Designing a minibinder for an outer membrane beta-barrel protein

Our target is an outer membrane protein with a beta-barrel domain, from the Bacteriovoracales. The sequence we work with may represent only one domain of the protein.

Target sequence: MSLAKYLKLFTLLILCFLGQAASAEFSYLKIDGIFGIGTNDKMDQYDTATTGIGYNISYGVRNRVIGIEAFYTSIDLSGDISHGGVNRVAVQSLNIYGVELHFYPTLRLAIKLGYAFSSFNDYLENNTDDNIFAGAASTYGLKRNTTLGGLRLGVAYDFFHIGRKLHFQSGYTYQENGNGHENLISLGIVFKFNRGILDRLIR

Starting binder, 80 residues: DEEEEIRNELFGSPKDKNIPYINEEEEAIRSRVWSEYFQALLNGEDEVEEGDDDDVTRYYRRRYRRVFRNLRRVLRALRQ

The site on the target spans strands, loops and a helical stretch near the N-terminus. It mixes hydrophobic residues, such as Leu9, Phe26, Phe103 and Leu107, with basic ones, such as Arg64, Arg108, Arg164 and Lys165. The binder approaches it with three helices and a long loop between the first two.

All the structures here are predictions, and every change in binding is calculated from them rather than measured. We build each variant on the incumbent, the best design up to that point, and judge it against that design.

Variant 1. We begin with K17T, in the binder's long loop, and predicted binding is unchanged. Lys17 only grazes the target's Arg164, and threonine makes similarly faint contact with Arg164 and Asn194. Neither side chain does much at the interface, which probably explains why a positive charge can go unmissed. The starting design remains the incumbent.

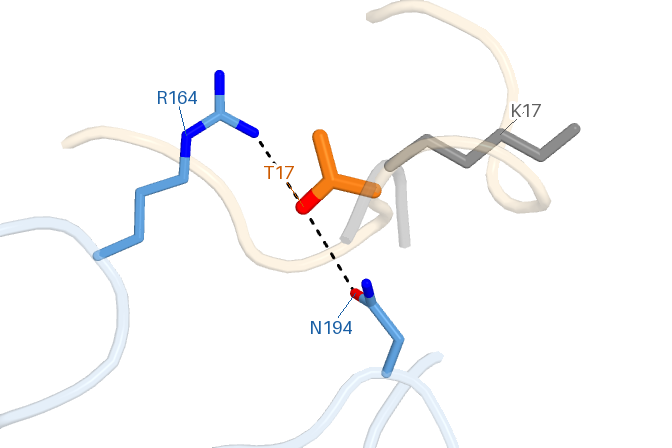
K17T beside target Arg164 and Asn194, with the old side chain in gray, the new one in orange and the target's residues in blue. Each close-up shows one of several predicted models, with close polar atoms joined by dashes; only those that persist from model to model count as bonds in the text.

Variant 2. With E26M, in the second helix, the modelled interface deteriorates sharply. Glu26 forms a salt bridge with the target's Arg64, and methionine, though similarly long, has no charge to offer. The variant cannot be placed on the target with confidence, so we cannot say what the methionine touches. The lost charge pairing is a plausible cause, and we keep the glutamate.

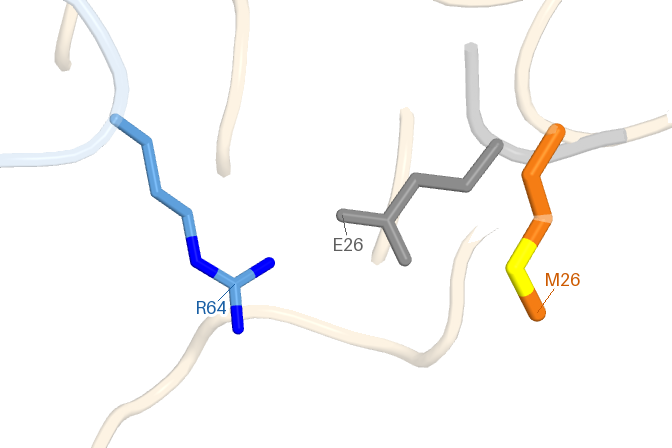
E26M near target Arg64, with the variant laid onto the earlier design's pose.

Variant 3. E24G, in the same helix, is expected to reduce affinity. Glu24 pairs with the target's Arg108, whereas glycine makes no lasting contact. Glycine also tends to destabilize helices, so the cost could come from the missing salt bridge, a looser helix, or both. The mutation is dropped.

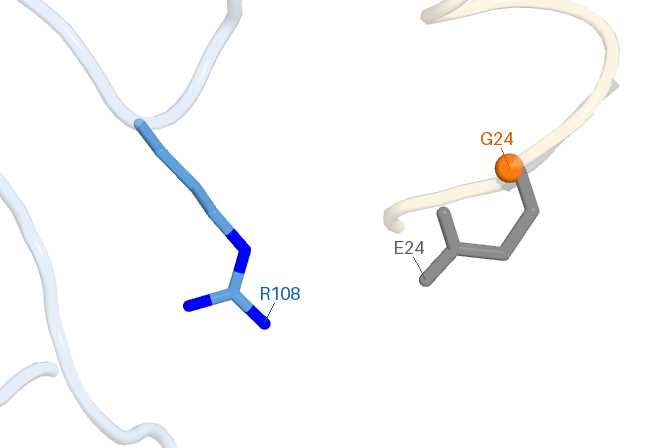
E24G shown with target Arg108.

Variant 4. Here we combine E9A in the first helix with S31F in the second, and the variant is predicted to bind more tightly. Glu9 has no stable contact with the target, while Ala9 hydrogen-bonds through its backbone to the target's Lys165. Ser31 only brushes the target's Pro105 and Thr106, while Phe31 rests against both. An aromatic ring is a natural partner for proline, and the backbone bond may reflect a better-seated first helix, but we cannot divide the credit between them. Both mutations enter the new incumbent.

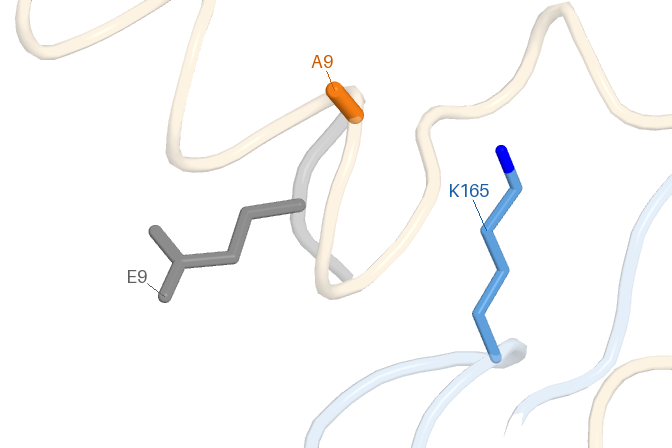
E9A beside target Lys165, with the old binder laid onto the new pose.

Variant 5. R66K, in the third helix, leaves predicted binding unchanged. Arg66 lies against the target's Gln20 and hydrogen-bonds to it through its own backbone. Lysine gives up the packing but keeps the bond, as a backbone interaction needs no particular side chain. The incumbent stands.

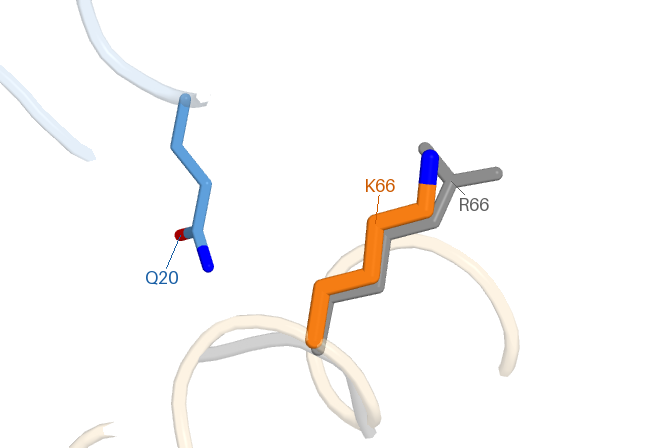
R66K shown with target Gln20.

Variant 6. Next we pair N18D in the loop with W34F in the second helix, and the predicted effect is negative. Asn18 lightly touches the target's Glu25, Phe26 and Asn194; aspartate settles against Asn194 and Arg195 and hydrogen-bonds to the backbone of the latter. Meanwhile, Trp34 covers the target's Pro105 and Ile111, but the smaller phenylalanine reaches only Pro105. Elsewhere, binder Tyr59 loses contact with target Arg64, and binder Arg66 loses its bond to target Gln20. Reduced hydrophobic coverage may outweigh the new loop contacts, although neither mutation is tested alone. We keep neither.

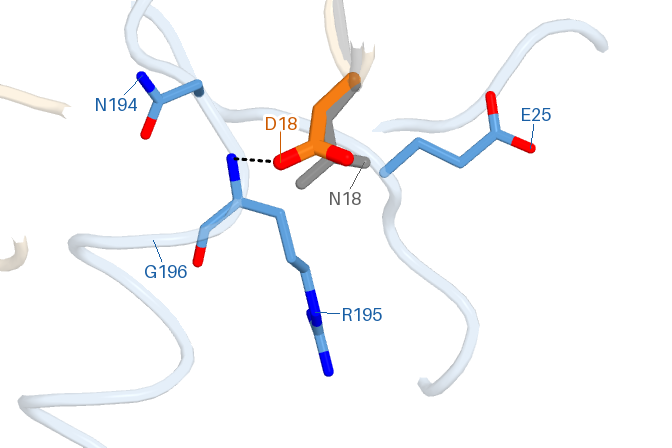
N18D among target Glu25, Asn194, Arg195 and Gly196.

Variant 7. Combining K17R in the loop with R66H in the third helix has a neutral predicted effect. Arginine at 17 skims the target's Arg164 much as lysine does. Histidine at 66 retains only slight contact with the target's Gln20, without the backbone bond. Together with the earlier substitutions, this suggests that neither position bears much load, and the incumbent stays.

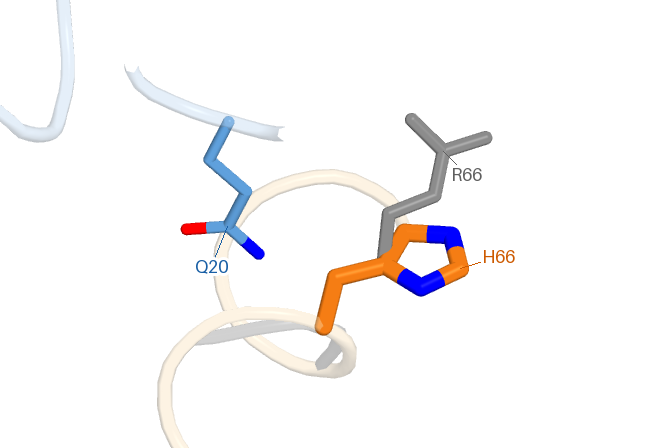
R66H shown with target Gln20.

Variant 8. R63E reverses a charge in the third helix, and the modelled interface is neither better nor worse. Arg63 forms a salt bridge with the target's Glu25, hydrogen-bonds to its Asn63 and leans on its Val65. Glutamate keeps the Val65 contact and makes a backbone hydrogen bond to the target's Gln20, while binder Arg66 loses its equivalent bond. This particular salt bridge appears dispensable, but the mutation gains us nothing and is left out.

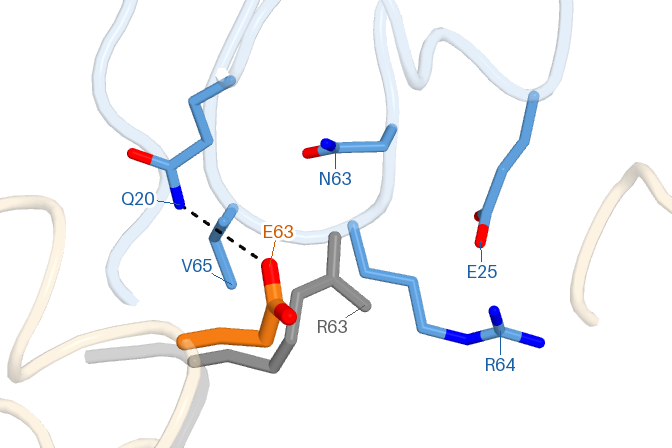
R63E among target Gln20, Glu25, Asn63, Arg64 and Val65.

Variant 9. R30N, in the second helix, is predicted to bind much more weakly. Arg30 hydrogen-bonds to the target's backbone at Arg64, Tyr104 and Pro105, and nestles against Arg64, Thr106 and Leu107, despite sitting close to the like charge of Arg64. Asparagine makes only glancing contact with this pocket, and binder Tyr64 also loses its bond to the backbone of target Pro105. Small gains at binder Glu27 and Tyr59 do not compensate. Asparagine is probably too short to reach the backbone groups, and we discard it.

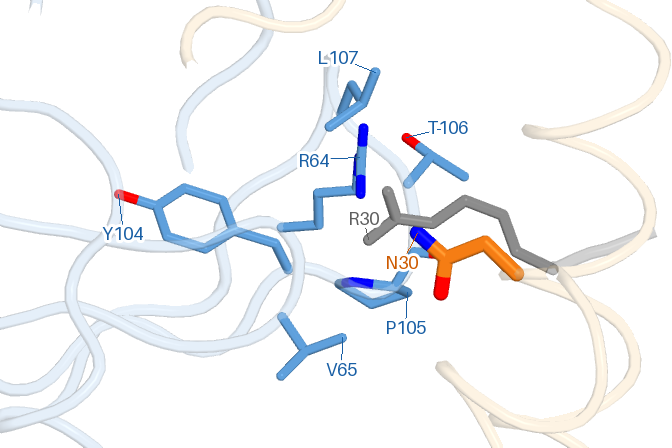
R30N among target Arg64, Val65 and Tyr104 through Leu107.

Variant 10. For L78I, near the end of the third helix, predicted binding is unchanged. Leucine and isoleucine both sit against the target's Leu9. This hydrophobic contact seems indifferent to where the side chain branches, so we stay with the incumbent.

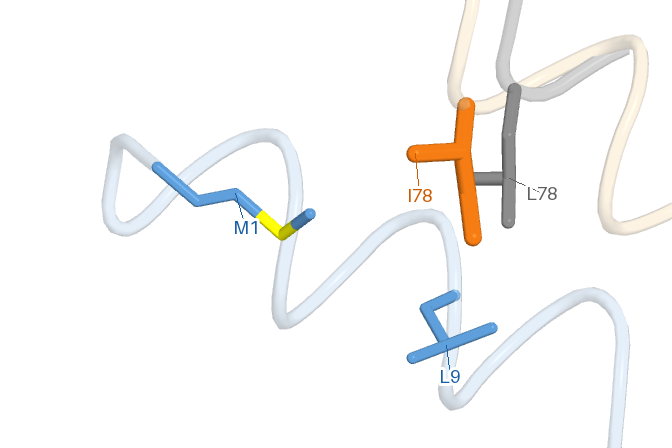
L78I shown with target Met1 and Leu9.

Variant 11. P20G in the loop, together with E24A in the second helix, is expected to reduce affinity greatly. Pro20 fits against the target's Phe26, Arg64 and Leu107, whereas glycine leaves them and merely grazes Arg164 and His167. Ala24 cannot maintain the salt bridge to the target's Arg108. The losses spread: binder Phe11 and Ile19 lose backbone bonds to target Arg164, and Ile19 parts from target Phe193. Exchanging rigid proline for flexible glycine may unsettle the whole loop, though we cannot separate that from the loss of the glutamate. Both mutations are dropped.

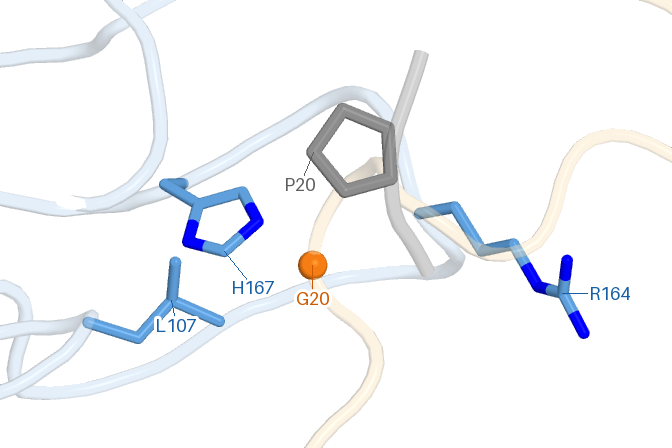
P20G with target Leu107, Arg164 and His167, the old binder laid onto the new pose.

Variant 12. We return to the second helix with R30Q, and the modelled interface improves. Like arginine, glutamine hydrogen-bonds to the target's backbone at Arg64 and Tyr104; it exchanges the Pro105 bond for one to Leu107 and lies against Pro105 and Thr106. It is a methylene longer than asparagine and is uncharged, so it seems to reach the backbone while avoiding repulsion from the target's Arg64. The neighbours adjust as well. Binder Glu27 moves from target Leu107 to Thr106 and takes over the Arg108 salt bridge from binder Glu24, while binder Ile22 gains contact with target His167. This variant becomes the incumbent.

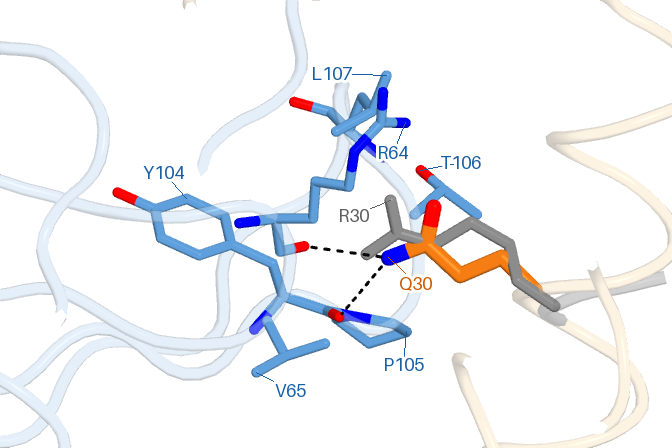
R30Q among target Arg64, Val65 and Tyr104 through Leu107.

Variant 13. With F11D, in the first helix, predicted binding holds level. Phe11 contacts the target's Ile162 and Leu166 and pairs its backbone with those of Arg164 and Lys165. Aspartate instead sits by the target's Gly163 and bonds to Arg164. Some contacts disappear, including the bond from binder Ala9 to target Lys165, but binder Leu10 takes up both the Ile162 contact and the backbone pairing. That substitution by a neighbour may explain why so drastic a change is tolerated. We retain Phe11.

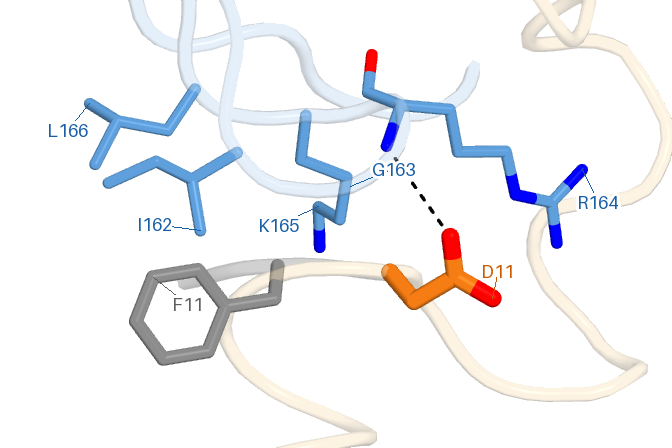
F11D beside target Ile162, Gly163, Arg164, Lys165 and Leu166.

Variant 14. Now we take L10M in the first helix with Q30K in the second, and the predicted effect is strongly negative. Leu10 lightly touches the target's Lys165, Leu166 and Phe191, while methionine finds no consistent partner. Lys30 loses the glutamine's hydrogen bonds to the target backbone and keeps only a contact with Thr106. Lysine brings a positive charge back near the target's Arg64 without arginine's broad hydrogen-bonding head, which makes it a likely contributor. However, binder Phe11 also comes away from target Ile162, Arg164 and Leu166, so L10M may share the cost. Neither mutation is kept.

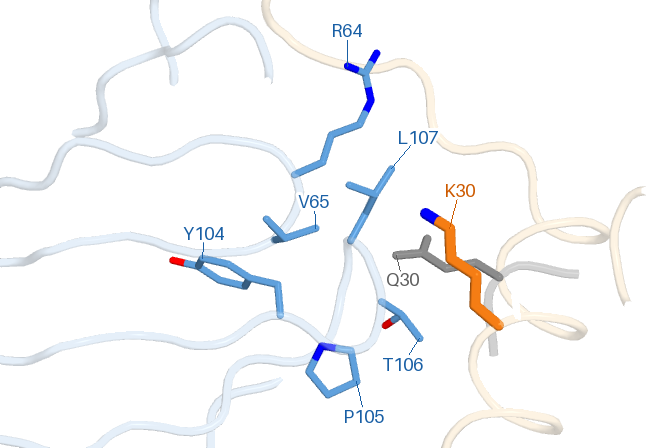
Q30K among target Arg64, Val65 and Tyr104 through Leu107.

Variant 15. E5D in the first helix and V74M in the third together leave predicted affinity where it was. Glu5 scarcely reaches the target's Arg203, and the shorter aspartate makes no sustained contact. Val74 rests on the target's Leu13 and Cys16, while the longer methionine meets Leu9 instead. One hydrophobic contact apparently stands in for another, and the incumbent is unchanged.

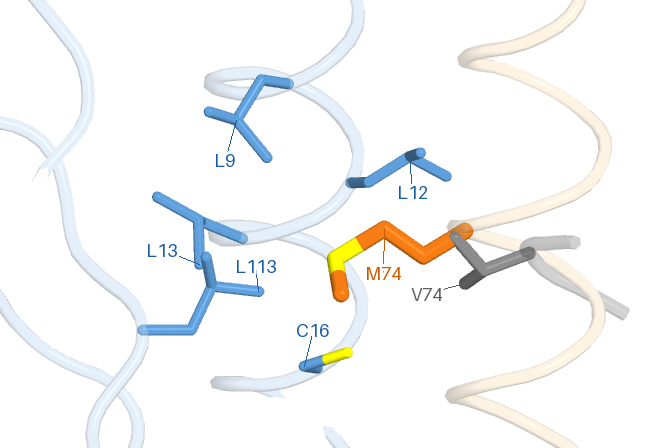
V74M with target Leu9, Leu12, Leu13, Cys16 and Leu113.

Variant 16. With Q30Y, in the second helix, predicted binding is greatly reduced. Tyrosine presses against the target's Arg64, Pro105, Thr106 and Leu107, but of the glutamine's bonds to the target backbone, only that to Arg64 survives. Binder Tyr59 and Arg63 lose their interactions with target Glu25, and binder Tyr60 leaves target Val65. The bulky ring may be pushing the third helix out of place, and its packing does not seem to replace the hydrogen bonds. Gln30 stays.

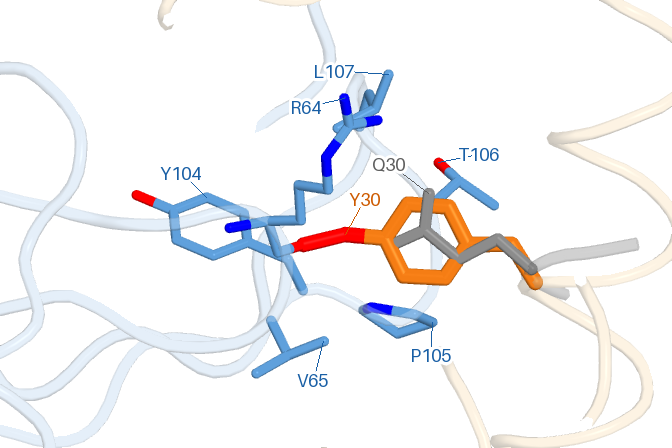
Q30Y among target Arg64, Val65 and Tyr104 through Leu107.

Variant 17. L78M, in the third helix, makes no appreciable difference to predicted binding. Methionine lies against the target's Leu9 just as leucine does, again suggesting a forgiving hydrophobic contact. A salt bridge appears far away, between binder Asp16 and target Lys165, without an evident benefit. We keep the incumbent.

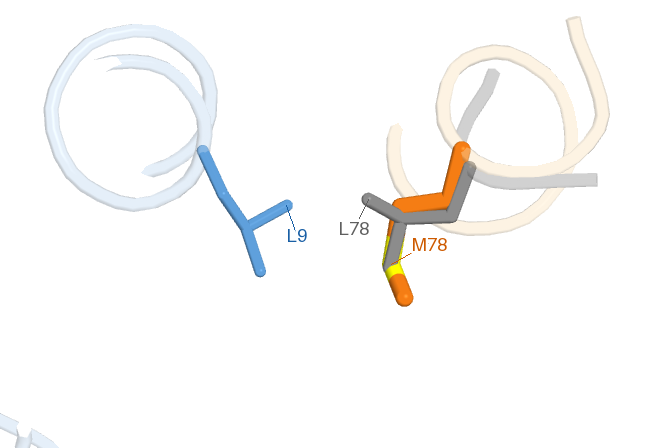
L78M shown with target Leu9.

Variant 18. We combine D16G in the loop with L78F in the third helix, and predicted binding is unchanged. Asp16 bonds to the target's Arg164 and Asn194 and forms a salt bridge with Arg200; glycine offers just a backbone bond to Asn194. Phe78 preserves the contact with the target's Leu9 and extends to Lys5. Binder Ala9 and Phe11 lose backbone bonds to the target, while binder Asn18, Val67 and Val74 gain contacts with target Glu25, Phe17 and Leu12, respectively. The gains and losses may cancel, and neither mutation is adopted.

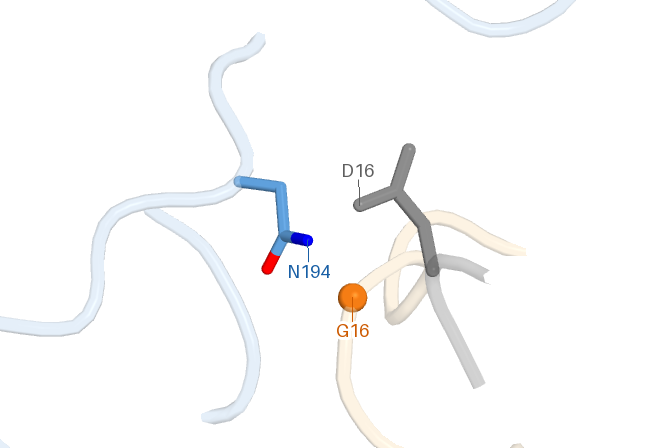
D16G beside target Asn194, with the old binder laid onto the new pose.

Our best design is therefore variant 12, carrying E9A, R30Q and S31F. It is predicted to bind far more tightly than the starting design, and its interface is modelled with confidence.

Final binder: DEEEEIRNALFGSPKDKNIPYINEEEEAIQFRVWSEYFQALLNGEDEVEEGDDDDVTRYYRRRYRRVFRNLRRVLRALRQ

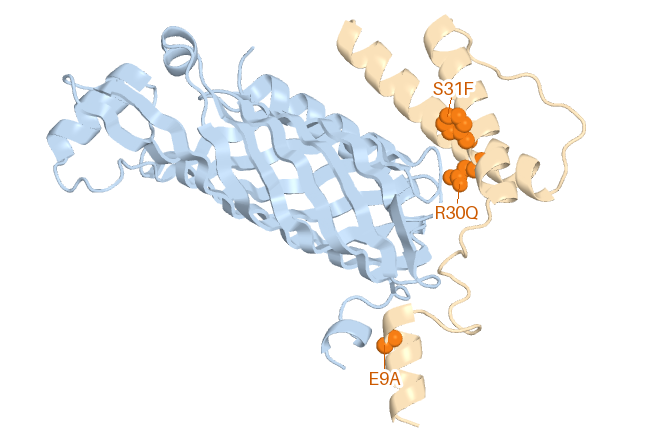
The whole final complex, with the target in pale blue, the binder in pale orange and the side chains that differ from the start as orange spheres.

So what does this target want? The predictions favor, most clearly, a side chain at binder position 30 that can hydrogen-bond to the target's backbone around Arg64, Tyr104 and Leu107. Glutamine does best and arginine is serviceable, while short asparagine and bulky tyrosine fare badly, as does lysine in the one pairing tried. They also favor acidic partners for the target's arginines: Glu26 for Arg64, and Glu24 or Glu27 for Arg108.

Around this polar centre, the favored design covers the target's Pro105 with Phe31 and Trp34, and seats Pro20 against the target's Phe26 and Leu107. Its Ala9 and Phe11 make backbone bonds to the target loop bearing Arg164 and Lys165. Much of the support for these residues comes from paired mutations, so their individual worth is less certain.

Binder positions 17, 63 and 66 tolerate the changes tried, and positions 74 and 78 accept different hydrophobic side chains with no predicted gain. The predictions argue against removing the charge at 26 or placing glycine at 24, and, more tentatively, against glycine at 20 or a smaller ring at 34.